Mutating a nanobody against a Saccharothrix acyl carrier protein

The target is an acyl carrier protein from Saccharothrix, possibly one domain of a longer chain.

Target sequence: MSVEIVNAISTVIRELIPEYEGDIDLSSNFEEMGVDSLSRVDLVVALEREFSVTIPDSVLAELTTVGDLVAFVESAETAGSVAR

Starting nanobody (VHH) sequence: QVQLVESGGGLVQAGGSLRLACIASGRISDDYNMAWFRQAPGKEREFVAAIKLSLNLPYYGESVKGRFTISRDNAKNTVYLQMNRLKPEDTAVYFCAAARKGYLSVYGPENWAFWGQGTQVTVSS

Predicted structure:
């Protein structure tokens, strides 16, 4: 699950910031990678669609690393899961 | 200053469960994040779990995901780590940590300002 979400984030970041050549992992900071506020919105929209989650603006303001976004998506999927 | 006290460590057989508690001496506002790290002999501190209190957002290390649950007591300055299906490789000293929220990653131990004394968890095979 985390690997799938990290890969999706990486794919979108490579498309949005093609000049970024560094590694993308859970500790990666959006600002340091050059993901500005507009690019962050595009990233969030892509993840909302792929993983069927909603990321409110108040939450987005507090998500600064790739790991933050991964954690939110995983938490949202767990909260929406039907117990067996 | 925030003082943190861990409790709940001990000896348990593989497959068993333990629940750790981290009790803060001051009031922990939603401006703080809390975490658990662990350190086995001869190893560096390893990220276990964290919670961003303002978002009630949990984070887990890959090796504990699905087995451990971090949570907060809304009525108290206490953060819990429920550890299920324990394995011998979970044997370590477990440390509670706190920091004011910011832009830093939750994963690095260098990003945390306040630390408890640690509690030993030993999982026998």
């Amino acid at each position: 699950m985390s690997v799938e979400i990290v890969n999706a984030i990486s794919t979108v970041i490579r498309e949005l910031i093609p000049e970024y050549e560094g590694d993308i992992d859970l500790s990666s900071n959006f600002e340091e990678m050059g993901v500005d506020s507009l690019s962050r919105v595009d990233l969030v929209v892509a993840l909302e669609r792929e993983f069927s989650v909603t990321i409110p603006d108040s939450v987005l303001a507090e998500l600064t690393t790739v790991g933050d976004l991964v954690a939110f998506v995983e938490s949202a999927e767990t909260a929406g899961s039907v117990a067996r | 200053q925030v003082q943190l006290v861990e409790s709940g460590g001990g000896l348990v057989q593989a497959g068993g469960s333990l629940r750790l508690a981290c009790i803060a001496s001051g009031r922990i506002s939603d401006d703080y994040n809390m975490a658990w790290f662990r350190q086995a002999p001869g190893k560096e501190r390893e990220f276990v779990a964290a919670i961003k209190l303002s978002l009630n957002l949990p984070y887990y290390g890959e090796s504990v995901k699905g087995r451990f649950t971090i949570s907060r007591d809304n009525a108290k300055n206490t953060v819990y780590l429920q550890m299920n299906r324990l394995k011998p490789e979970d044997t370590a000293v477990y440390f509670c940590a706190a920091a004011r929220k910011g832009y830093l990653s939750v994963y690095g131990p260098e990003n945390w300002a306040f630390w408890g004394q640690g509690t030993q968890v030993t999982v026998s095979s």

The site combines the target's helical residues S2, V59, E62, G67, D68, A71, F72, E74 and S75 with loop residues L26, S27, N29, L63, T64 and T65, mixing acidic, polar and hydrophobic surface. Both chains are numbered sequentially, without an antibody numbering scheme. All structures and outcomes here are computed, and none has been checked by experiment. Mutations are always in the binder, and each mutant is made from and compared with the baseline, the best design so far.

Mutant 1. G102N, S105N and Y107R change CDR3, where G102 grazes target T64, S105 hydrogen-bonds to target S27, and Y107 rests against target L26 and G67. The predicted effect is negative. No reliable binding pose emerges, perhaps because a charged arginine poorly replaces a ring on that nonpolar patch, though any of the three could be responsible.

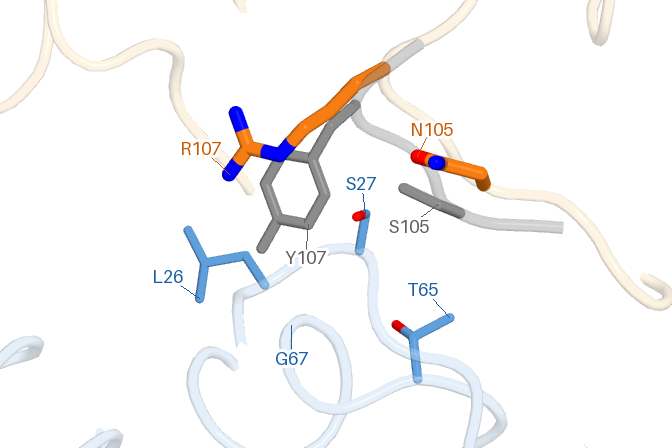
Y107R and S105N near target L26, S27, T65 and G67, with old side chains gray, new ones orange and target residues blue. Here and below, any dashes link polar atoms that lie close in one sampled model; only those that persist from model to model count as bonds in the text.

Mutant 2. L55I alters a CDR2 leucine lying against target V59 and E62. This has a positive predicted effect and becomes the baseline. I55 keeps both contacts, and binder K52 gains a hydrogen bond to the backbone of target E62. Isoleucine branches closer to the main chain, which may settle the loop while preserving hydrophobic contact.

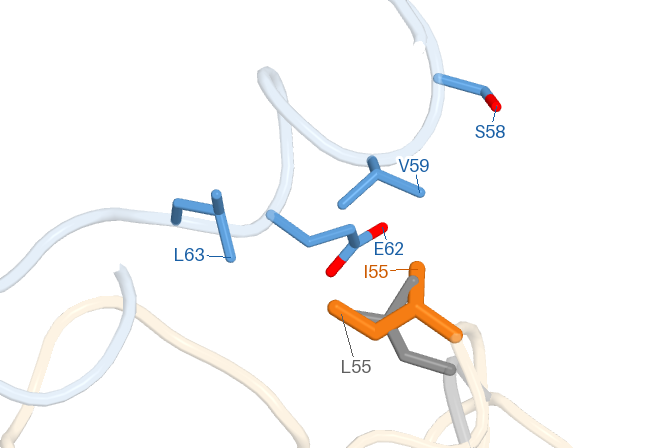
L55I beside target S58, V59, E62 and L63.

Mutant 3. N56D and P58Q in CDR2 accompany K101H in CDR3. N56 has no stable contact, P58 brushes target A71 and S75, and K101 forms a salt bridge with target E62. Together their predicted effect is negative. The complex cannot be placed with confidence, plausibly because a short, mostly neutral histidine cannot maintain the salt bridge.

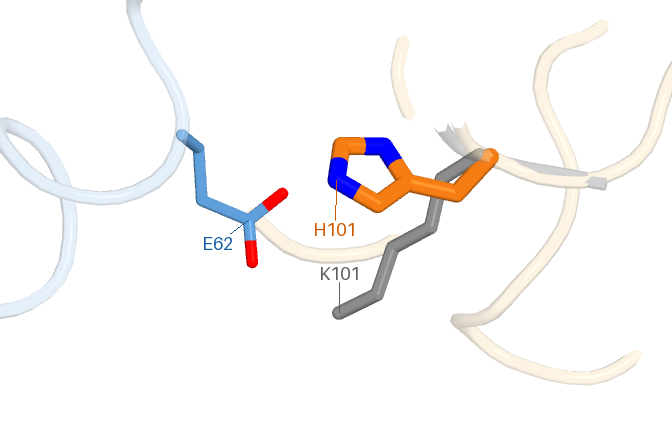
K101H beside target E62.

Mutant 4. Y103P and G108D are both in CDR3. Y103 lies against target T64 and makes backbone hydrogen bonds to target N29 and T64, while G108 has no lasting contact. The predicted effect is positive, and both are carried forward. P103 keeps the T64 interactions but drops the N29 bond, and D108 stays off the target. Proline may stiffen the loop usefully, although its contribution is not isolated.

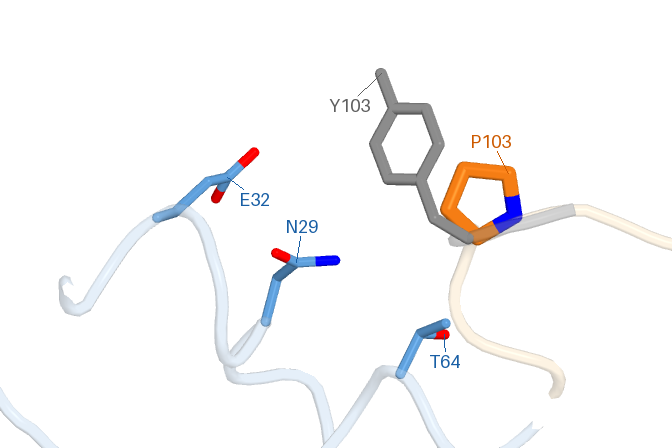
Y103P near target N29, E32 and T64.

Mutant 5. N33D in CDR1 and W112F in CDR3 replace residues with no persistent target contact. The predicted effect is neutral, so the baseline stays. Neither new residue engages the target, but binder K52 loses its bond to the target E62 backbone and its salt bridge with target D68. Those interactions may be dispensable.

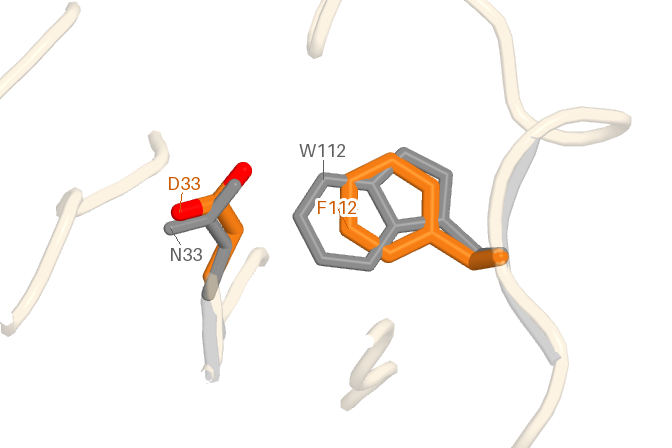
N33D and W112F, with no target residue close enough to draw.

Mutant 6. I55L and P103Y restore starting residues at the target V59/E62 and T64 contacts, while K101R changes the salt-bridge partner of target E62. A large negative effect is predicted. R101 keeps the bridge and L55 the packing, but Y103 touches T64 without a backbone bond, and binder K52 loses its bond to the target E62 backbone. Undoing earlier gains probably contributes, so arginine cannot be judged alone.

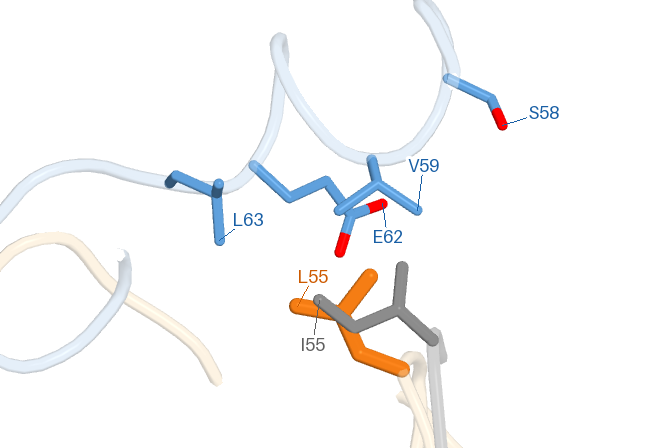
I55L beside target S58, V59, E62 and L63.

Mutant 7. A99R, L104N and A113D change CDR3 residues that make no stable contact with the target. Their predicted effect is positive, and all three join the baseline. The new side chains do not engage the target either, so contacts leave the gain unexplained. An influence on loop shape is possible.

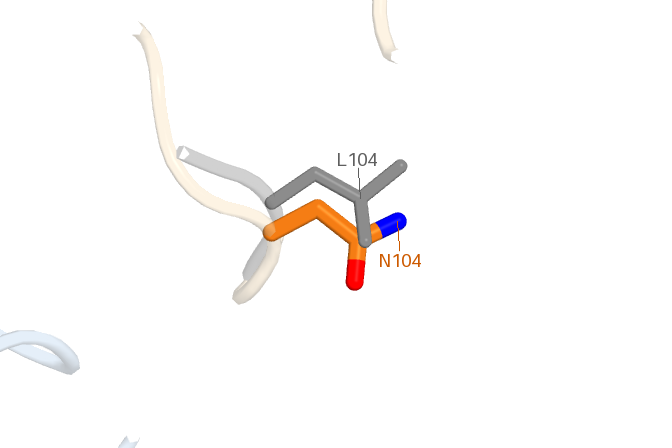
L104N, with no target residue close enough to draw.

Mutant 8. K52H, Y59Q and K101Y replace binder residues facing acids. K52 bonds to target D68 and the target E62 backbone, Y59 hydrogen-bonds to target D68 and covers target A71, and K101 pairs with target E62. The predicted effect is strongly negative. No dependable pose remains, likely because two positive charges and an aromatic contact disappear together.

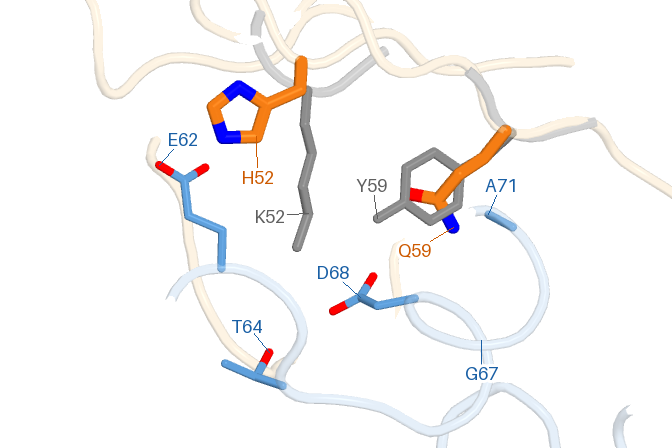
Y59Q and K52H, overlaid on the baseline pose, near target E62, T64, G67, D68 and A71.

Mutant 9. K52R and L57Y in CDR2 come with Y107F in CDR3. K52 engages target E62 and D68, L57 sits on target A71 and F72, and Y107 lies on target L26 and G67. The predicted effect is again large and negative. The pose becomes uncertain even though charge at 52 and the ring at 107 survive, suggesting that tyrosine may be too bulky at 57.

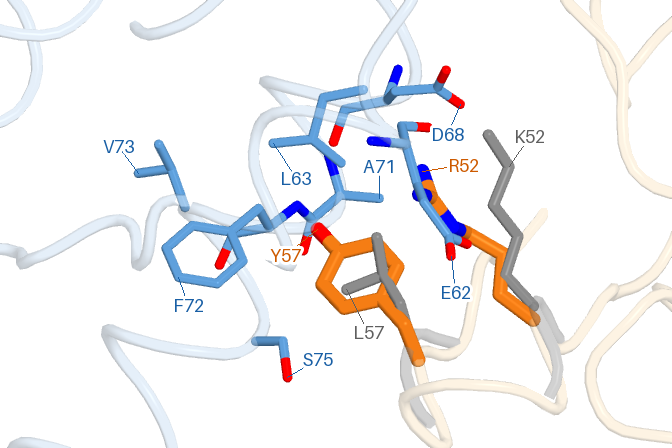
L57Y and K52R, overlaid on the baseline pose, near target E62, D68, A71 and F72.

Mutant 10. N56G, P103D and N104G replace two noncontacting residues and the proline on target T64. The prediction is for a negative effect. D103 still touches T64 but loses the backbone hydrogen bond, while binder P58 gains contact with target S75. Removing a proline and adding two glycines may make the loops too flexible.

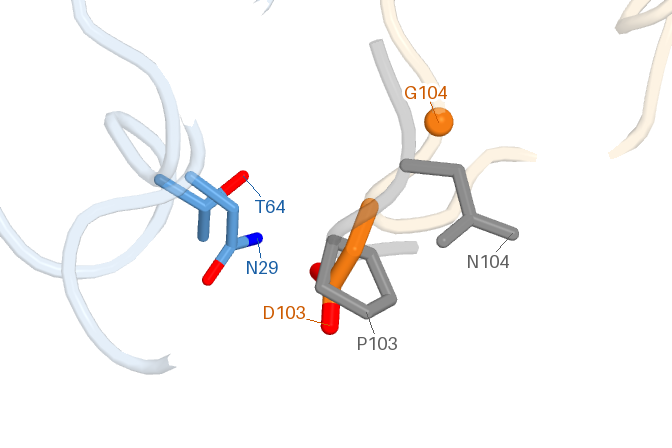
P103D and N104G near target N29 and T64.

Mutant 11. L57Y, Y59R and K101Y change the binder's contacts with target A71/F72, D68/A71 and E62, respectively. They have a strongly negative predicted effect, with no credible pose. Arginine could in principle pair with target D68, but that apparently cannot offset altered packing and the lost salt bridge.

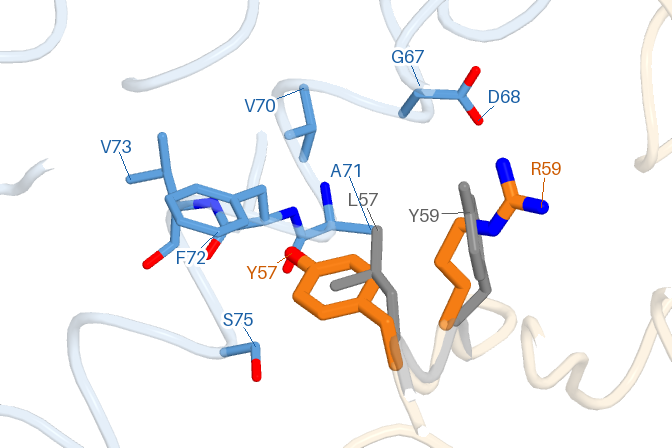
Y59R and L57Y, overlaid on the baseline pose, near target G67, D68, A71 and F72.

Mutant 12. S54D, L57I and S105D replace the serines hydrogen-bonded to target E62 and S27 and the leucine on target A71 and F72. The predicted effect is negative by a wide margin. The binder finds no reliable placement. Added negative charge may be repelled by this acidic surface, especially at 54, and isoleucine may fit differently at 57.

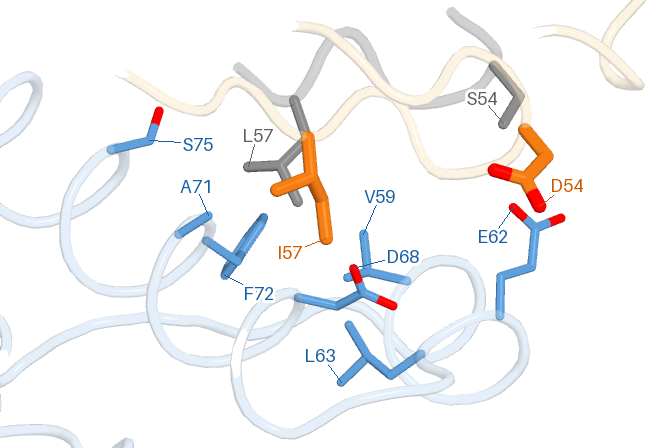
L57I and S54D near target E62, D68, A71 and F72.

Mutant 13. S54K, P103M and Y107N alter contacts with target E62, T64 and L26/G67, respectively. A strongly negative effect is predicted, and the pose is unresolved. Any attraction between lysine and target E62 seems insufficient when CDR3 loses both its proline and its aromatic contact.

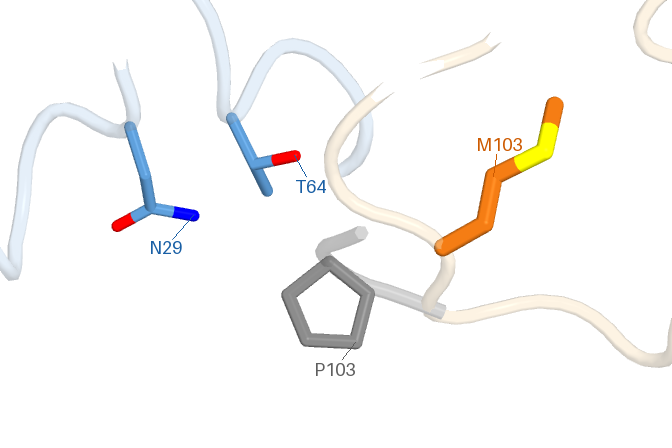
P103M, overlaid on the baseline pose, near target N29 and T64.

Mutant 14. L57W, Y59F and K101A replace the leucine on target A71 and F72, the tyrosine bonded to target D68, and the lysine paired with target E62. The combination has a large negative predicted effect. No trustworthy pose appears. Phenylalanine lacks the hydroxyl, alanine lacks the charge, and tryptophan may crowd the helix, so each is a plausible cause.

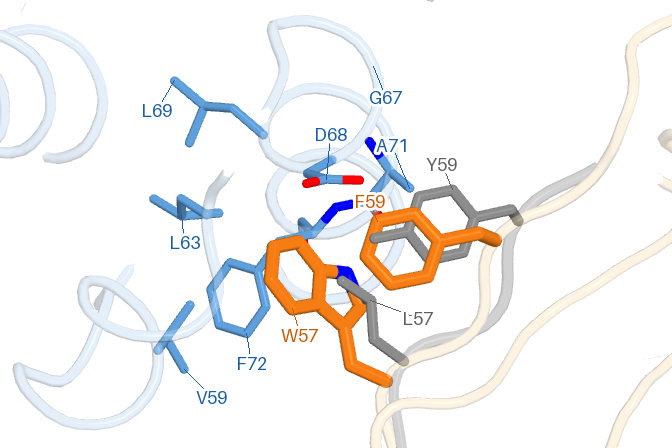
L57W and Y59F near target V59, L63, D68, A71 and F72.

Mutant 15. N33D and W112F return at their noncontacting positions, now with S54L, which replaces the CDR2 serine hydrogen-bonded to target E62. The predicted effect is positive, and all three enter the baseline. L54 packs against target E62, and binder K52 again loses both its bonds. Since the other two mutations were neutral on an earlier baseline, leucine is the likeliest contributor, perhaps by covering the glutamate's nonpolar stem.

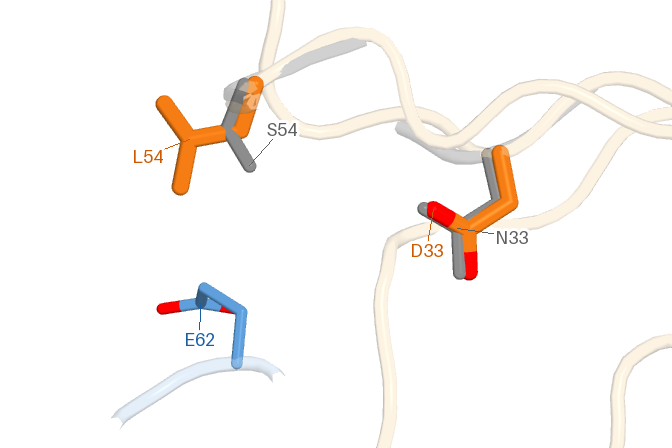
S54L and N33D, with target E62.

Mutant 16. Y59F and S105R remove hydroxyls from the binder residues hydrogen-bonded to target D68 and S27. The predicted effect is sharply negative. A convincing pose is lost, suggesting that at least one of those bonds matters or that arginine is too large at 105.

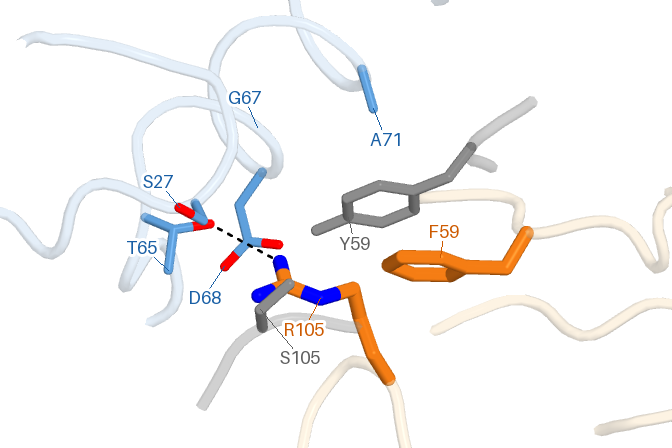
Y59F and S105R near target S27, T65, G67, D68 and A71.

Mutant 17. P58R, S105G and Y107V change residues that now touch target S75, S27 and L26/G67, respectively. Here the predicted effect is large and negative, with no well-defined pose. Glycine cannot supply serine's hydroxyl and valine covers less surface than tyrosine, which may loosen CDR3. Losing the proline could also disturb CDR2.

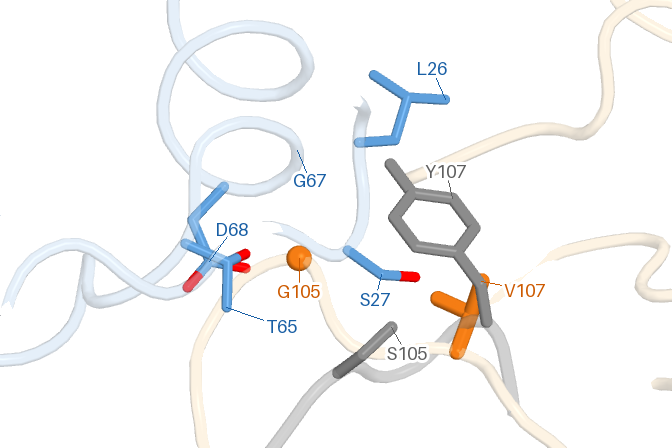
Y107V and S105G, overlaid on the baseline pose, near target L26, S27, T65, G67 and D68.

Mutant 18. L54N and P103N replace the leucine against target E62 and the proline on target T64. Their predicted effect is negative. N54 adds a hydrogen bond to target E62, and N103 adds a backbone bond to target N29 while keeping the T64 contacts. These extra bonds apparently do not repay the loss of hydrophobic cover or loop rigidity.

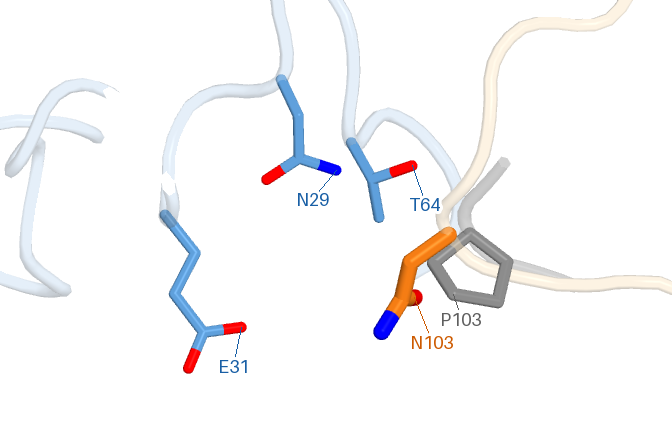
P103N near target N29, E31 and T64.

The best design overall is mutant 15, carrying N33D, S54L, L55I, A99R, Y103P, L104N, G108D, W112F and A113D. It is predicted to be far better than the start, although confidence in its interface is only moderate.

Final sequence: QVQLVESGGGLVQAGGSLRLACIASGRISDDYDMAWFRQAPGKEREFVAAIKLLINLPYYGESVKGRFTISRDNAKNTVYLQMNRLKPEDTAVYFCAARRKGPNSVYDPENFDFWGQGTQVTVSS

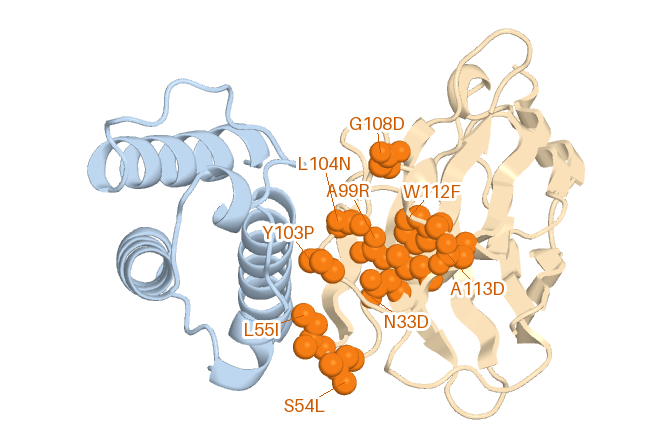
The final complex, with the target pale blue, the binder pale orange and side chains that differ from the start as orange spheres.

For this target, the predictions favor aliphatic CDR2 side chains along the helical surface: L54 on target E62, I55 on target V59 and E62, and L57 on target A71 and F72, with P58 touching target S75. Binder Y59 supplies both a ring for packing and a hydroxyl for target D68. In CDR3 they favor a positive K101 opposite target E62, a rigid P103 on target T64, a small polar S105 at target S27, and an aromatic Y107 over target L26 and G67.

At the edge, framework K65 bonds to target S2 and pairs with target E74. The binder's own E62 also bonds to target S2 but sits near the like charge of target E74. Neither framework position is tested, while the bonds made by binder K52 appear expendable.

The predictions argue against bulky aromatics at binder position 57, acids facing target E62, loss of the charge at 101, and trading hydrophobic packing for extra hydrogen bonds. Every mutant that changes binder 57, 59, 101, 105 or 107 fares worse, but each carries several mutations, so the need for any single residue remains an inference.